Reading a minibinder's interface with a Pcc1-like subunit

The surface this minibinder covers is mostly loop, bordered by strand residues and an acidic stretch of helix. It belongs to the Pcc1-like subunit of the KEOPS complex from Halobacteriales.

Target sequence: MAVHATNQVEATAEIDLWVPRDTMADLESGVRTVVGDADGVETAEVTGVTDVTPRATDIRVTATVWVVLPDHEVDPEPVRETLEDGFGIMGANVLVAEAAEA

Starting binder, 87 residues: SNDPKLMRELAELLDDALDFYEVIRAELRKADRELRRKLKKFYESFVDYADEIVAYEKAGEISLEELEDLKDDFADFRREFYRLISQ

Predicted structure:
Amino acid sequence: MAVHATNQVEATAEIDLWVPRDTMADLESGVRTVVGDADGVETAEVTGVTDVTPRATDIRVTATVWVVLPDHEVDPEPVRETLEDGFGIMGANVLVAEAAEA
Amino acid sequence: SNDPKLMRELAELLDDALDFYEVIRAELRKADRELRRKLKKFYESFVDYADEIVAYEKAGEISLEELEDLKDDFADFRREFYRLISQ
Repeated sequence: MAVHATNQVEATAEIDLWVPRDTMADLESGVRTVVGDADGVETAEVTGVTDVTPRATDIRVTATVWVVLPDHEVDPEPVRETLEDGFGIMGANVLVAEAAEA
Repeated sequence: SNDPKLMRELAELLDDALDFYEVIRAELRKADRELRRKLKKFYESFVDYADEIVAYEKAGEISLEELEDLKDDFADFRREFYRLISQ
């Protein structure tokens, strides 16, 4: 019998994403919004932006984010999947994922 | 060539491409995990294509052959898209 445990999870990830072109003046706000809108993400903070490429349609951004997932499996792969399911998120590389005590 | 008719057709193609881009985004938003993964690669290729159209616009010229190739490419992208979402 498999037992599923969920926790409040804090994670740091490198995210490859699209943000709207009108956020060029405040890319961190744009990244925070896109990542924070992903299902299962409660909080998102941007700790760095490492690449910015305006394209015909949107702005392609690589950023490092810190996120809180309030009811989630702690393993990095499930966290990556949750992030990559977010609209606009093209890839995620989870650097750290840790359970927080309830 | 900077033929005004060709440049008008190129601008119309860009408008069509940007409209189709919104269709792709709508499908990405509602797609399940497996389909979304397949569509992300398609999406990246289509953005490269849209960039190519913009590059011709910035250059201010395009030959008839180049424009017809871009139209053929657009038809190919549309066909591939509907193939992916119908699986």

All structures and binding effects here are computed, so however plausible they look, none is a measurement. Each candidate mutates the running best and is compared with it, and only improvements are carried forward.

Problem: Binder Arg29, in helix 1, has no steady contact with the target. What does p.Arg29Val do?

Solution: The candidate ranks about the same. Valine rests against target Phe87, apparently adding little.

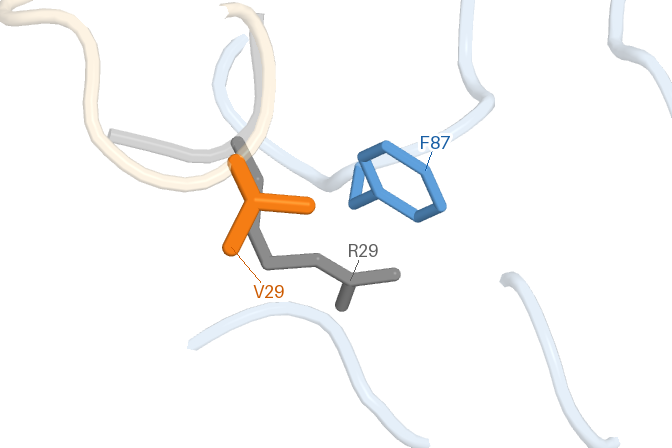
The p.Arg29Val site with target Phe87, showing the old side chain in gray, the new in orange and the target in blue. Only one of the repeated predictions is pictured each time, with dashes for its possible hydrogen bonds; the text goes by what most predictions agree on, which may be fewer bonds.

Problem: Binder Val47, in helix 2, sits against target Trp18 and Arg55. How does p.Val47Trp fare?

Solution: Predicted affinity falls. The binder cannot be placed reliably, perhaps because the indole ring overfills the space that valine occupies.

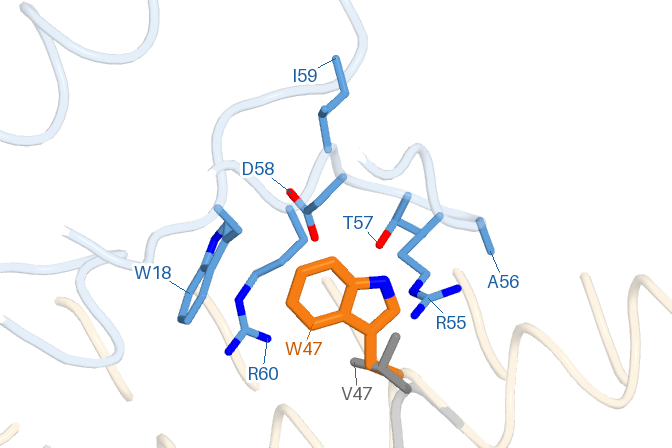
The p.Val47Trp site with target Trp18 and Arg55 through Arg60.

Problem: Back at binder Arg29, which lacks a steady target partner, what does p.Arg29Ala change?

Solution: Predicted affinity holds about level. Alanine only grazes target Phe87. With arginine, valine and alanine ranking alike, this side chain seems to matter little.

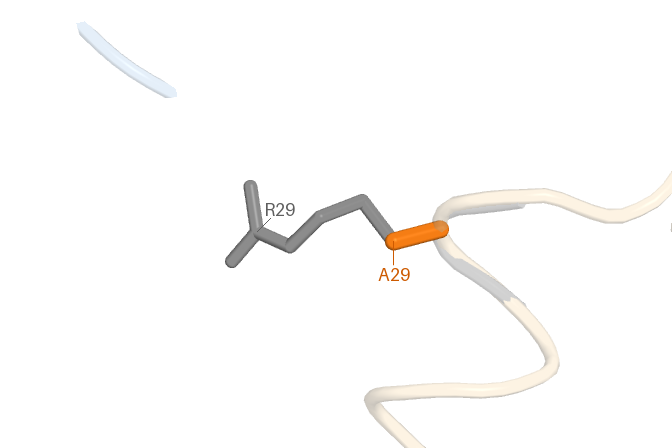
The p.Arg29Ala site, with the old binder laid onto the new pose and no target residue near enough to draw.

Problem: Binder Asp51, in helix 2, lies against target Arg55, forms a salt bridge with it and hydrogen-bonds to the target's Ala56 backbone. What follows from p.Asp51Tyr?

Solution: This candidate ranks far worse, and its binding geometry is uncertain. A large neutral ring probably cannot replace a short carboxylate that serves both partners.

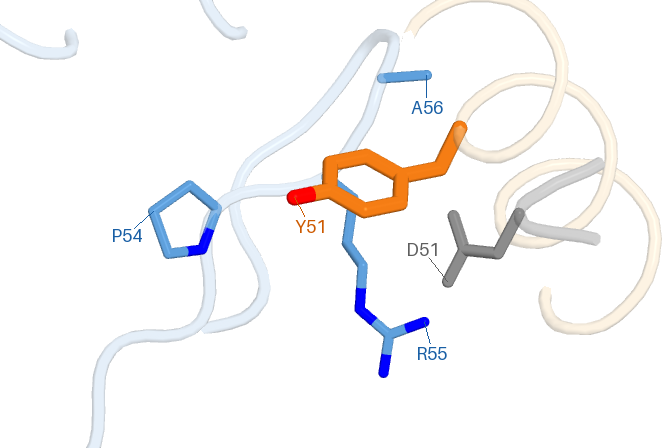
The p.Asp51Tyr site with target Pro54, Arg55 and Ala56.

Problem: Binder Lys40, in helix 2, hydrogen-bonds to the backbone of target Glu84 and Ile89. What is the effect of p.Lys40Val?

Solution: The predicted effect is negative, and no dependable model of the complex emerges. Valine has neither the reach nor the amino group to bond with those carbonyls, a likely cause.

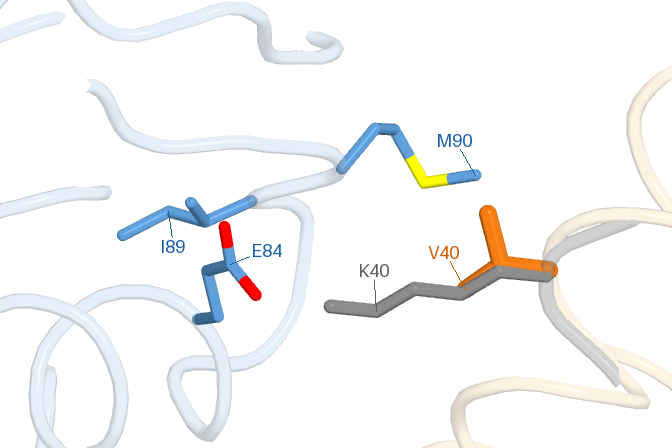
The p.Lys40Val variant laid onto the earlier pose, with target Glu84, Ile89 and Met90.

Problem: In helix 2, binder Arg36 hydrogen-bonds to the backbone of target Asp85, while binder Ala50 skims target Ala56 and Thr57. What happens with p.Arg36His and p.Ala50Gln together?

Solution: The candidate is predicted to bind worse, and its placement is unclear. Histidine may fall short of the backbone, or glutamine may crowd the target loop; the two effects cannot be separated.

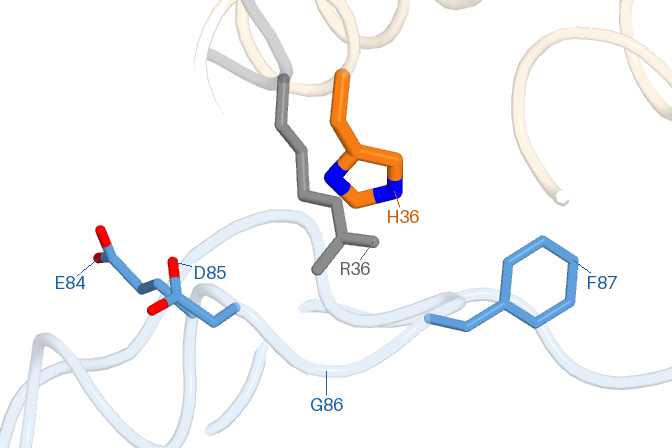
The p.Arg36His site with target Glu84 through Phe87.

Problem: Binder Arg37, in helix 2, makes no lasting target contact. Does p.Arg37Lys matter?

Solution: The candidate ranks better and becomes the running best. Lysine has no steady partner either. Elsewhere, target Trp18 gains contact with binder Arg25 and loses it with binder Val47. These contacts do not explain the improvement.

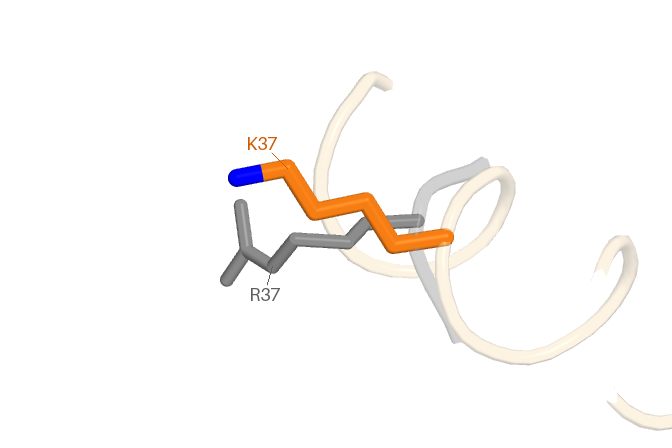
The p.Arg37Lys site, with no target residue near enough to draw.

Problem: Binder Tyr43, in helix 2, lies against target Trp18 and Met90 and hydrogen-bonds to target Asp58. How does p.Tyr43Met compare?

Solution: Predicted affinity rises, and the mutation is kept. Methionine retains only the Trp18 contact. Binder Glu44 and Val47 now meet target Trp18, Val47 also reaches target Thr57, and binder Arg25 leaves Trp18. A slimmer, more flexible side chain may let its neighbors settle against the target, outweighing the lost hydrogen bond.

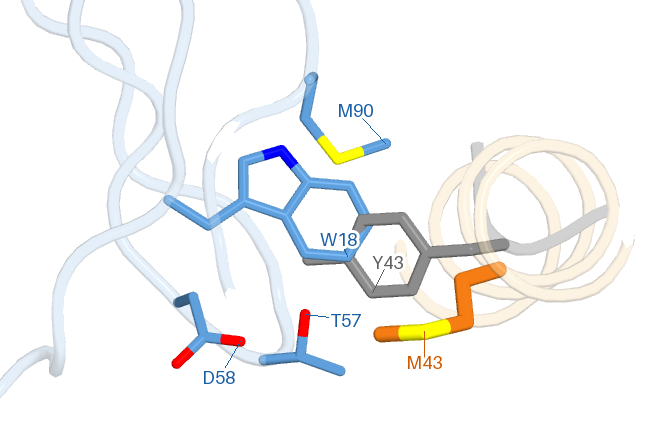
The p.Tyr43Met site with target Trp18, Thr57, Asp58 and Met90.

Problem: Binder Asp48, in helix 2, forms a salt bridge with target Arg55. What comes of p.Asp48Phe?

Solution: Predicted affinity decreases. Phenylalanine only brushes Arg55, and binder Tyr21 and Glu44 lose touch with target Trp18. Binder Arg25 gains a salt bridge to target Asp58, apparently too little to offset the lost charge pair and packing.

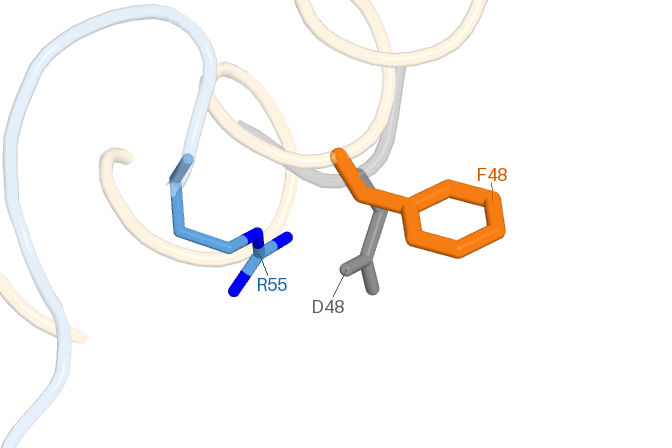
The p.Asp48Phe site with target Arg55.

Problem: Binder Val47 now nestles among target Trp18, Arg55 and Thr57. Where does p.Val47Leu land?

Solution: It ranks far worse, with no trustworthy arrangement of the two chains. Since both leucine and tryptophan lose to valine, the site probably needs a compact side chain, and being hydrophobic is not enough.

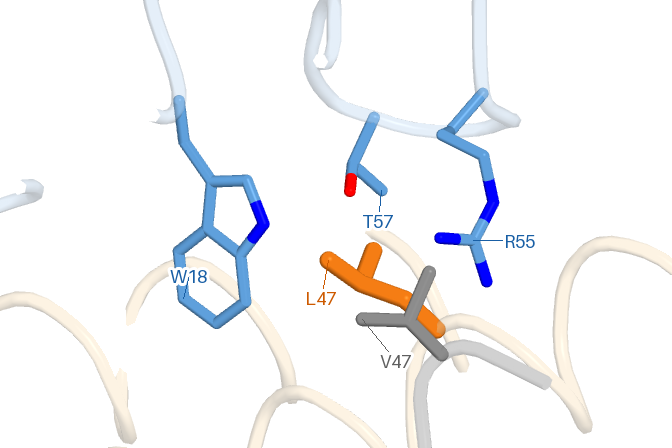
The p.Val47Leu site with target Trp18, Arg55 and Thr57.

Problem: Binder Lys40 now hydrogen-bonds to the backbone of target Glu84, Gly86 and Ile89 and leans on target Met90, while binder Ala50 grazes target Ala56. What do p.Lys40Ala and p.Ala50Phe do together?

Solution: Predicted affinity falls sharply, and the binding mode is unresolved. Alanine, like valine, cannot make lysine's hydrogen bonds, and phenylalanine may crowd the loop. Either or both could be responsible.

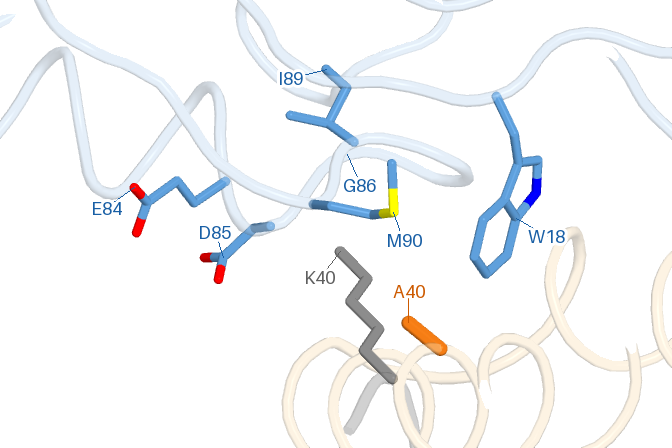
The p.Lys40Ala site with target Trp18, Glu84 through Gly86, Ile89 and Met90.

Problem: Binder Leu28, in helix 1, touches target Phe87, and binder Met43 touches target Trp18. How does p.Leu28Glu with p.Met43Gln fare?

Solution: The candidate is predicted to bind far better, and both mutations join the running best. Each new side chain keeps its predecessor's partner. Binder Arg36 gains contact with target Phe87, while binder Tyr21 and Glu44 leave target Trp18. Glutamate and glutamine may lay their methylene groups on the rings and turn their polar tips toward water, but the contacts do not explain so large a gain, and neither mutation can be credited alone.

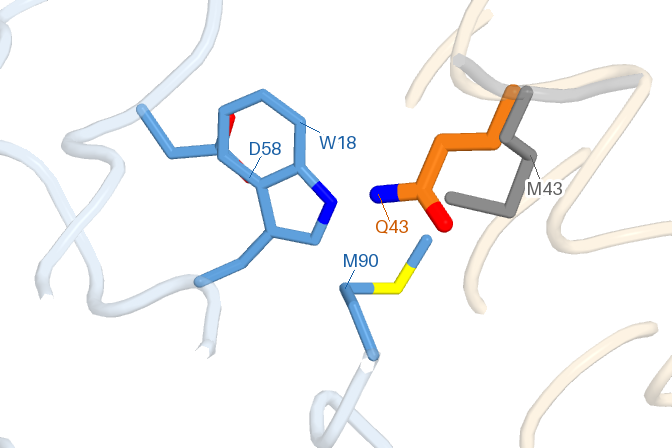
The p.Met43Gln site with target Trp18, Asp58 and Met90.

Problem: Binder Glu44, in helix 2, forms a salt bridge with target Arg60 and rests on target Met90. What does p.Glu44Val do?

Solution: The ranking is essentially unchanged. Valine hardly reaches either partner, which suggests that this salt bridge is dispensable.

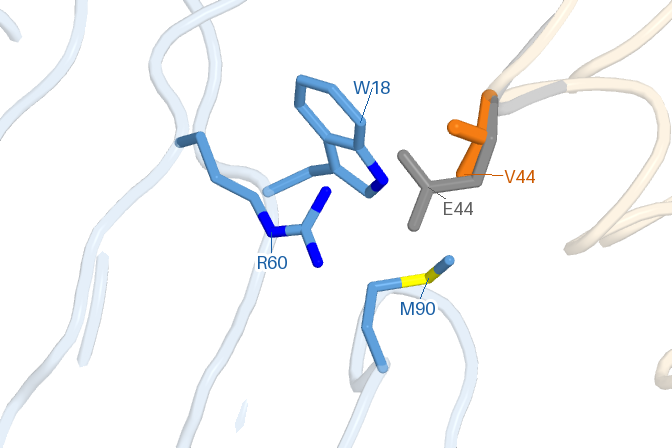
The p.Glu44Val site with target Trp18, Arg60 and Met90.

Problem: Binder Leu18, in helix 1, sits on target Thr57, and binder Glu44 still engages target Arg60 and Met90. What follows from p.Leu18Lys plus p.Glu44His?

Solution: The predicted effect is strongly negative. Lysine just skims target Ala56, and histidine makes only glancing contact with target Trp18 and Arg60. Binder Gln43 loses target Trp18, and binder Val47 loses target Thr57. A charge at position 18 or a ring at position 44 may unsettle the packing, though their shares are unknown.

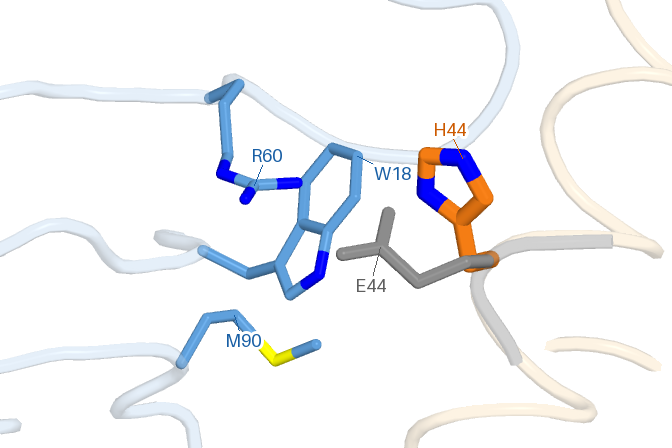
The p.Glu44His site with target Trp18, Arg60 and Met90.

Problem: Binder Arg36 hydrogen-bonds to the backbone of target Asp85 and now lies along target Phe87. How does p.Arg36Phe compare?

Solution: It ranks worse. Phenylalanine rests on Asp85 without the hydrogen bond. Binder Arg33 also stops packing against Asp85, and binder Lys40 loses its bond to the target's Gly86 backbone. This acidic helix end probably suits a long, positively charged donor.

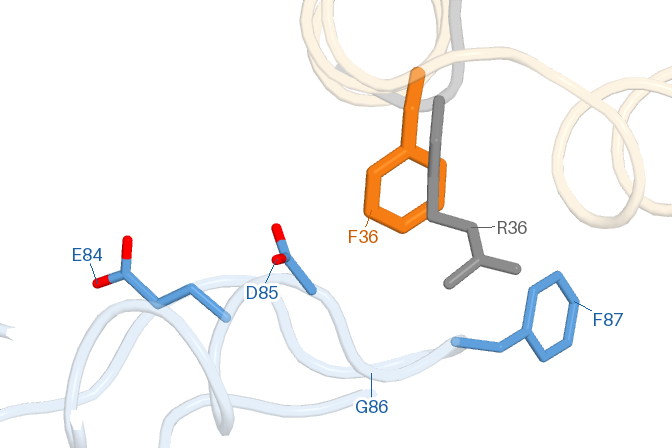
The p.Arg36Phe site with target Glu84 through Phe87.

Problem: With binder Glu44 still paired with target Arg60 and touching target Met90, what is the effect of p.Glu44Trp?

Solution: Predicted affinity decreases steeply. Tryptophan keeps only the Met90 contact, while binder Lys40 loses Met90 and binder Arg36 loses target Phe87. Valine gives up the same salt bridge at no evident cost, so bulk is the likelier cause.

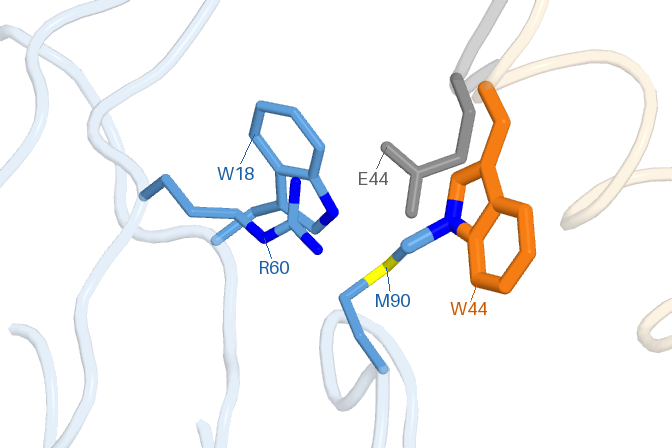
The p.Glu44Trp site with target Trp18, Arg60 and Met90.

The best design overall carries p.Leu28Glu, p.Arg37Lys and p.Tyr43Gln, the last by way of methionine. It ranks far better than the start, and its interface is modelled with confidence.

Final binder: SNDPKLMRELAELLDDALDFYEVIRAEERKADRELRKKLKKFQESFVDYADEIVAYEKAGEISLEELEDLKDDFADFRREFYRLISQ

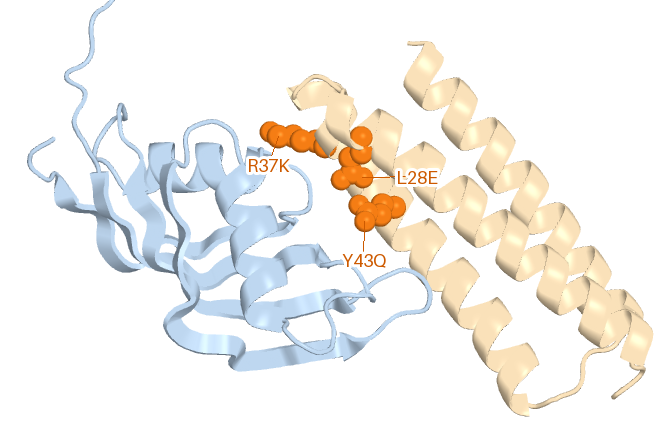
The final complex, with the target in pale blue, the binder in pale orange and side chains that differ from the start as orange spheres.

The predictions favor a binder whose helix 2 carries polar anchors on either side of a snug center. On one side, long cationic donors, binder Arg36 and Lys40, reach the target backbone between Glu84 and Ile89. On the other, the carboxylates of binder Asp48 and Asp51 pair with target Arg55. Between them, target Trp18 is best met by a compact Val47 and a slim, flexible residue at binder position 43, with Gln43 ranking highest in the company of Glu28. Helix 1 lays Leu18 and Tyr21 on target Thr57, and Arg25 and Glu28 on target Phe87.

Binder position 29 tolerates smaller residues, and position 44 accepts valine. The predictions argue against larger side chains at binder position 47, bulky rings at 44, short nonpolar residues at 40, and aromatic replacements for the charged anchors at 36, 48 and 51. Enlarging binder Ala50 or putting a charge in place of Leu18 also looks risky, though both are seen only alongside another mutation.